# A minibinder interface with halobacterial tRNA(adenine(34)) deaminase

The starting design is a 68-residue minibinder with two helices: DDDDDDDDERFLLEVLLALDDAFDRVRAELGDDDDDDDEEVRKEIESRAFDLAWPPLARILRRFGHHQ

Its target is tRNA(adenine(34)) deaminase from Halobacteria: MAEDEEYIREAIELARKSVSNGNNPFGSLLVVDGTVVERSGNTTETDNDVTAHPELKLARWAARELDDDELAACTMYTSTEPCEMCAAAIYYAGLDRVVYSVSGSTLANVQGKTKSGISCEEVIDRKGGDTDVDGPVLESEGKRVHEEFY

Binder helix 1 lays hydrophobic side chains against target Met85, Ala88, Tyr92 and Val123, with acidic residues pairing with target Lys115, Arg126 and Lys127. Helix 2 runs from the target's acidic Asp67 and Asp68, past Arg60, to Val50.

All structures and binding effects described here are computed rather than measured. Mutations always refer to the binder, and each variant is built on the working design, the best obtained up to that point.

## The helical faces around target Tyr92

The V15T+L16Y+E29A variant is predicted to engage the target far less strongly than the starting design. Binder Thr15 still meets target Met85, and position 29 stays off the interface. Binder Tyr16 keeps target Lys127, adds Ala88, Tyr92 and Val123, and hydrogen-bonds to the Val123 backbone. These gains do not explain the loss, although burying the tyrosine hydroxyl may be costly.

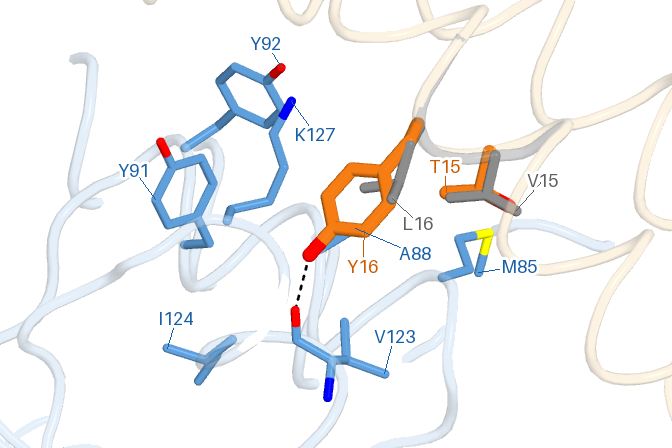
L16Y and V15T near target Met85, Tyr92 and Val123, with old side chains gray, new ones orange and target residues blue. These views use one predicted model apiece and draw its polar contacts as dashes; the text counts only contacts that most of the models share.

Computationally, the binder carrying L19F+E46R+H67R binds favorably compared with the starting design, and it becomes the working design. Binder Phe19 adds target Ala89 to the leucine's contacts with Ala88 and Tyr92. Where glutamate only rested against target Ala63, binder Arg46 also reaches Leu71, forms a salt bridge with Asp68 and hydrogen-bonds to the Ala63 and Leu66 backbones. Binder Arg67 has no lasting partner. Fuller packing and complementary charge probably contribute, but their effects cannot be separated.

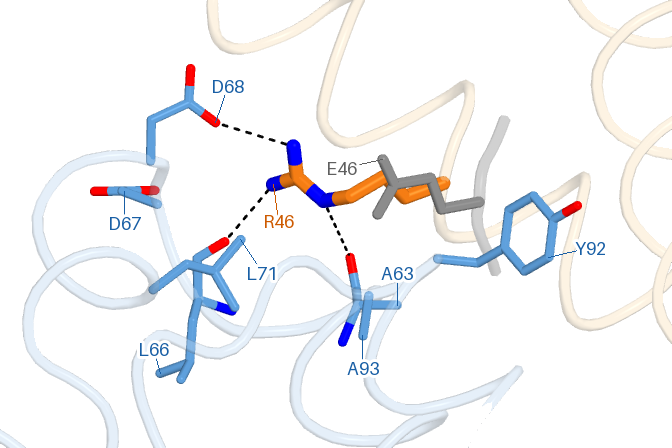
E46R beside target Ala63, Leu66, Asp68 and Leu71.

For D20L+R46Y+F50M+L61Q, the prediction is greatly weakened binding. Binder Leu20 and Tyr46 give up the salt bridges to target Lys127 and Asp68, respectively. Binder Met50 loses the phenylalanine's contacts with target Ala59, Ala63 and Ala93, while binder Gln61 trades target Thr51 for a hydrogen bond to His53. That bond apparently cannot offset the lost packing and charge pairing.

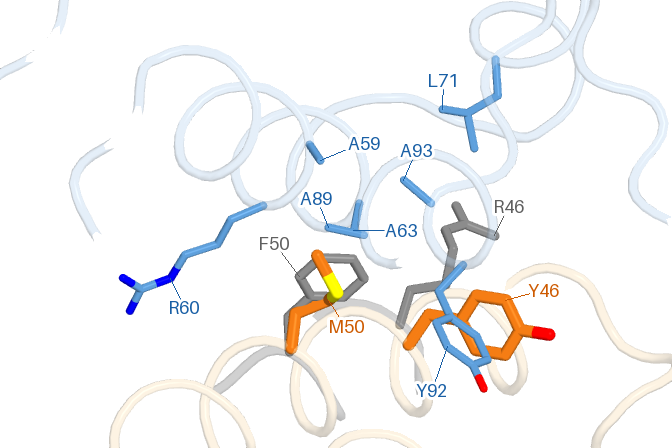
F50M and R46Y with target Ala59, Ala63, Tyr92 and Ala93.

## The acidic margins and the alanine-rich center

If the binder acquires E39R+R62W+R67M+Q68E, the complex is expected to be about as stable as before. Binder Arg39 replaces a like-charge approach to target Asp67 and Asp68 with a salt bridge to Asp69. However, binder Trp62 leaves target Val50, and binder Glu68 leaves target Phe26 and His53. These changes may cancel or may each matter little.

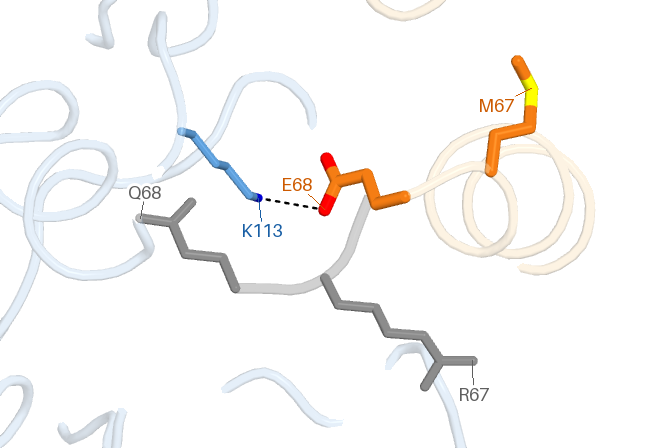
Q68E and R67M near target Lys113, with the old binder superposed on the new pose.

Predicted affinity following D8A+F11Y+V15T is roughly maintained. Binder Ala8 removes a negative charge near target Glu84 while still touching Ile118, and binder Tyr11 adds target Cys83. Binder Thr15 again keeps target Met85, and its tolerance here points toward L16Y as the earlier liability.

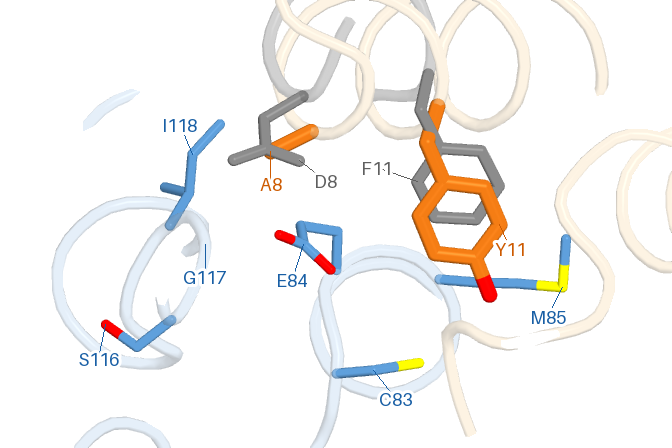
D8A and F11Y beside target Cys83, Glu84, Met85 and Ile118.

Modelled binding under F19Q+R42N+F50L+R62M is severely impaired. Binder Gln19 loses target Ala88 and Ala89, binder Leu50 loses target Ala59, Ala63 and Tyr92, and binder Asn42 forfeits a salt bridge to target Asp68. The target's small alanines plausibly leave room that broad aromatic rings fill better than these replacements.

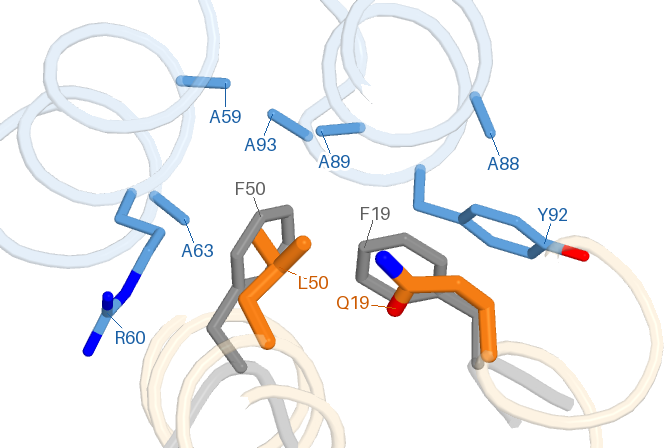
F50L and F19Q among target Ala59, Ala63, Ala88, Ala89 and Tyr92.

The D2L+F11Y+E40A+V41I variant is predicted to engage the target about as strongly as the working design. Binder Tyr11 keeps target Glu84 but not Met85, and binder positions 2 and 41 remain outside the interface. E40A removes a like charge near target Asp67 without evident benefit.

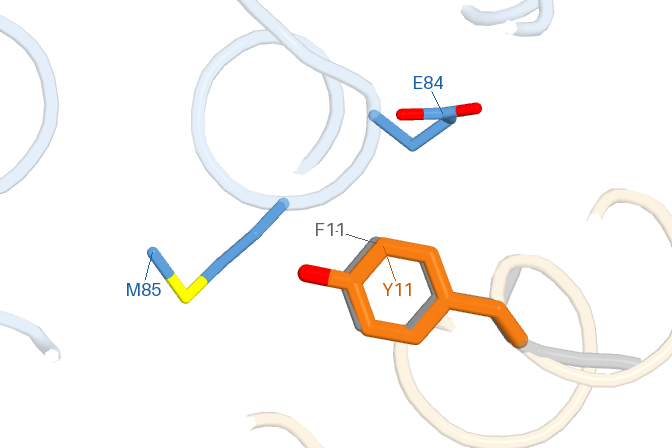
F11Y next to target Glu84 and Met85.

Computationally, the binder carrying D1H+F11K+E39D+L61A binds comparably to the working design. Binder Lys11 retains only target Glu84, and binder Asp39 loses its packing while staying near target Asp68. Binder Ala61 keeps target Met85 but releases Val50 and Thr51, suggesting that the leucine's bulk is dispensable.

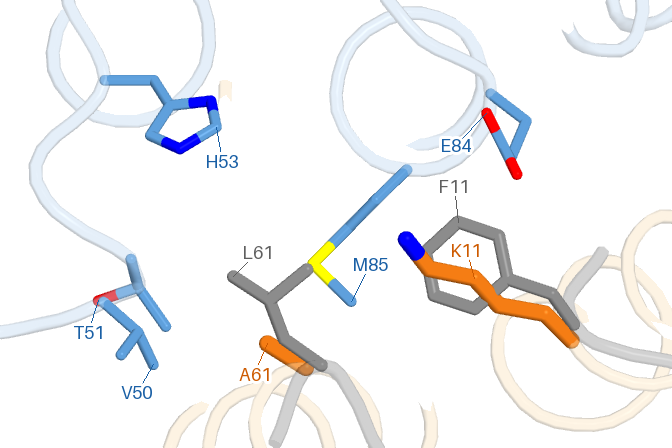
L61A and F11K with target Val50, Thr51, Glu84 and Met85.

For F11Y+F19I+F50Q+A58Q, the prediction is much weaker binding. Binder Gln50 retains only target Arg60, hydrogen-bonding to its backbone, and binder Ile19 loses target Ala89. A new hydrogen bond from binder Gln58 to target Asp49 does not rescue the variant. Since F11Y is tolerated elsewhere, losing the central rings is the likeliest cause.

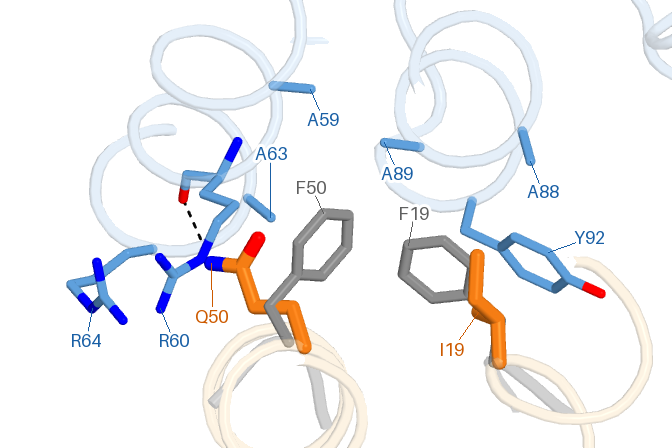
F50Q and F19I near target Arg60, Ala88, Ala89 and Tyr92.

## The polar rim and the surface beside target Lys127

If the binder acquires D5Q+E9M+L16Q+E39Q, the complex is expected to remain about as stable. Binder Gln5 and Met9 lose the salt bridges to target Lys115 and Arg126, although the methionine lies against Ile118 and Arg126. Binder Gln16 keeps target Lys127 but stops packing against Tyr92. Binder Gln39 preserves contact with target Asp67 and Asp68 without the repulsive charge, which may compensate.

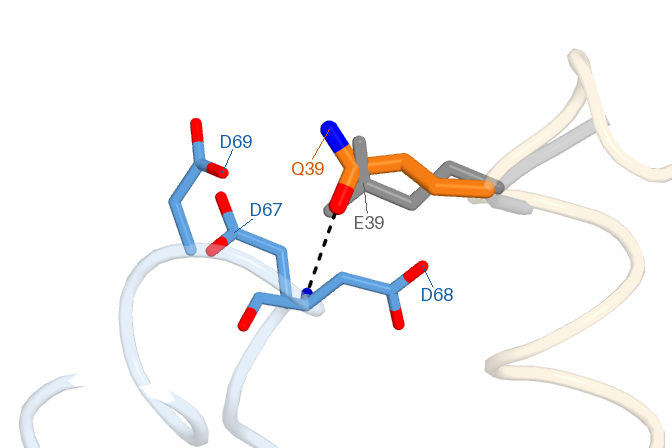
E39Q beside target Asp67, Asp68 and Asp69.

Computed affinity following D5A+F11K+E39S+I45V is essentially maintained. Binder Ala5 loses the salt bridge to target Lys115, binder Lys11 gains one to target Glu84, and binder Ser39 only grazes target Asp68. Such peripheral ion pairs may be worth little because water competes for them.

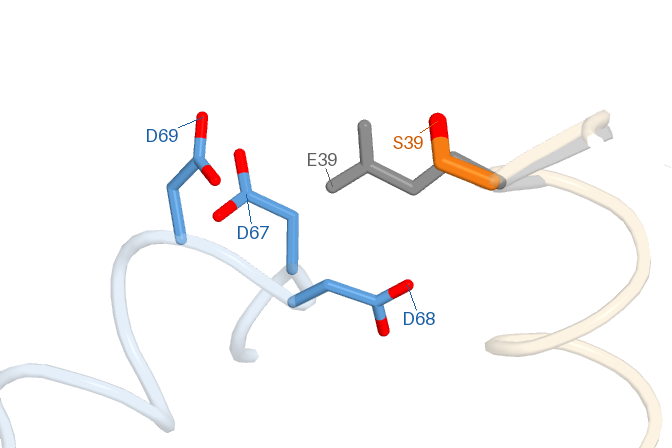
E39S near target Asp67, Asp68 and Asp69.

Modelled binding under F11Y+F19Y+D20T+R46K is largely preserved. Binder Tyr19 keeps the ring's packing and hydrogen-bonds to the target Met85 backbone. Binder Thr20 still bonds to target Tyr92 but loses Lys127. Binder Lys46 leaves target Asp68 for the Ala93 backbone, so neither lost salt bridge appears essential.

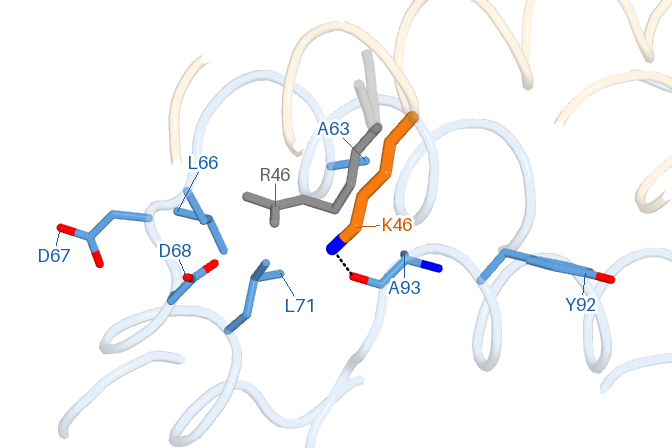
R46K with target Ala63, Asp68 and Ala93.

The D4E+D7R+L16F+L61A variant is predicted to engage the target more strongly than the working design, and replaces it. Binder Phe16 adds target Ala88 and Val123 to the leucine's contacts with Tyr92 and Lys127. Binder Glu4, Arg7 and Ala61 make little or no contact. L16F is thus the likeliest contributor, though it is not isolated. Its ring reaches the same residues as the earlier tyrosine, with no hydroxyl to accommodate.

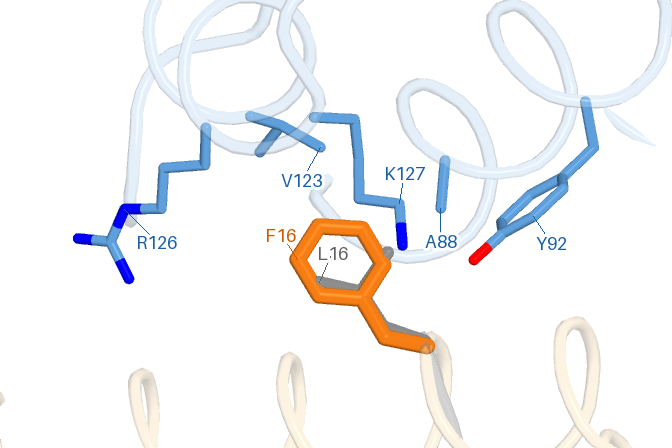
L16F among target Ala88, Tyr92, Val123 and Lys127.

## Binder helix 1, from target Ile118 to Tyr92

Computationally, the binder carrying D2L+D8S+V41I binds comparably to the new working design. Binder Ser8 stays against target Ile118 and sheds the like charge near Glu84, while the other mutations lie off the interface. As with D8A, that repulsion seems minor.

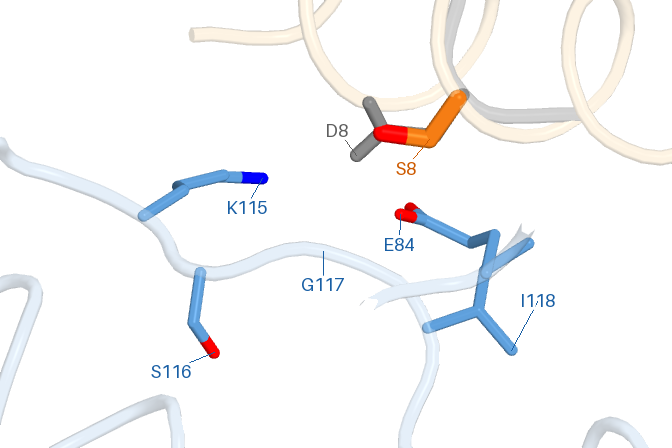
D8S beside target Glu84 and Ile118.

For D5A+D8S+E9R, the prediction is essentially unchanged binding. Binder Ala5 and Arg9 only brush target Lys115 and Arg126, where the acidic residues formed salt bridges. This again suggests that the acidic start of helix 1 contributes little.

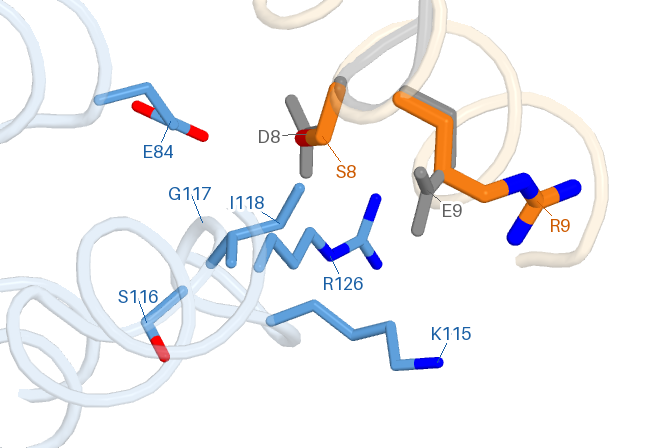
D8S and E9R near target Glu84, Ile118 and Arg126.

If the binder acquires V15Y+F16L+F19M+D51E, the complex is expected to be less stable. Binder Leu16 loses target Ala88 and Val123, and binder Met19 loses target Ala88 and Ala89. Binder Glu51 keeps the salt bridge to target Arg60. Binder Tyr15 reaches target Ala88, but apparently cannot substitute for the rings removed.

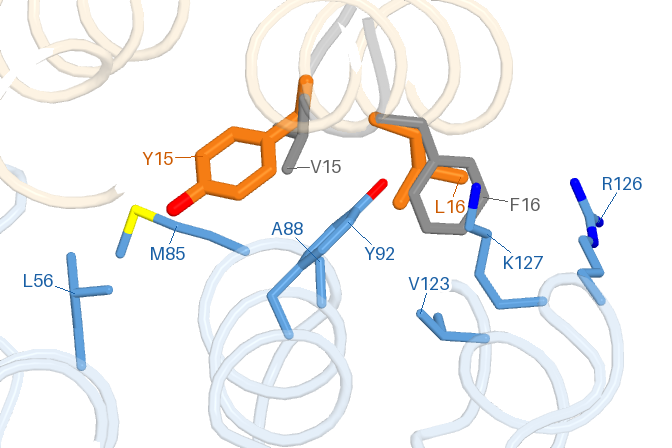
F16L and V15Y with target Met85, Ala88, Tyr92 and Val123.

## The complete interface

The best design overall carries D4E+D7R+L16F+L19F+E46R+L61A+H67R and has a confidently modelled interface, with better predicted binding than the start: DDDEDDRDERFLLEVFLAFDDAFDRVRAELGDDDDDDDEEVRKEIRSRAFDLAWPPLARIARRFGHRQ

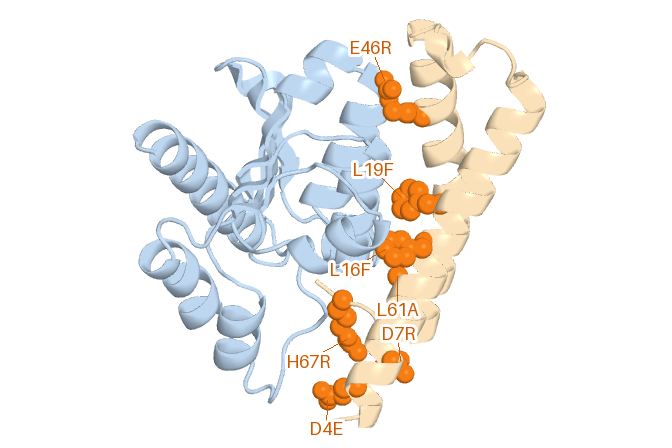
The final complex, with the target pale blue, the binder pale orange and side chains that differ from the start as orange spheres.

The predictions favor aromatic side chains over the target's alanine-rich surface around Tyr92: phenylalanine at binder positions 16 and 50, and phenylalanine or tyrosine at 19. They also favor a long, positive side chain at binder position 46, near target Ala63 and Asp68. Because mutations are always combined, these assignments remain inferences. Binder Leu12, Phe23 and Trp54 also line the interface but are untested.

The predictions disfavor replacing binder Phe50, removing the ring at position 19, and placing tyrosine at 16 or 46, even when the variant gains hydrogen bonds. Binder positions 5, 8, 9, 11 and 39 accept varied chemistry, and alanine suffices at 61. Against this target, predicted binding appears to depend more on filling the central nonpolar surface than on tuning charges at its rim.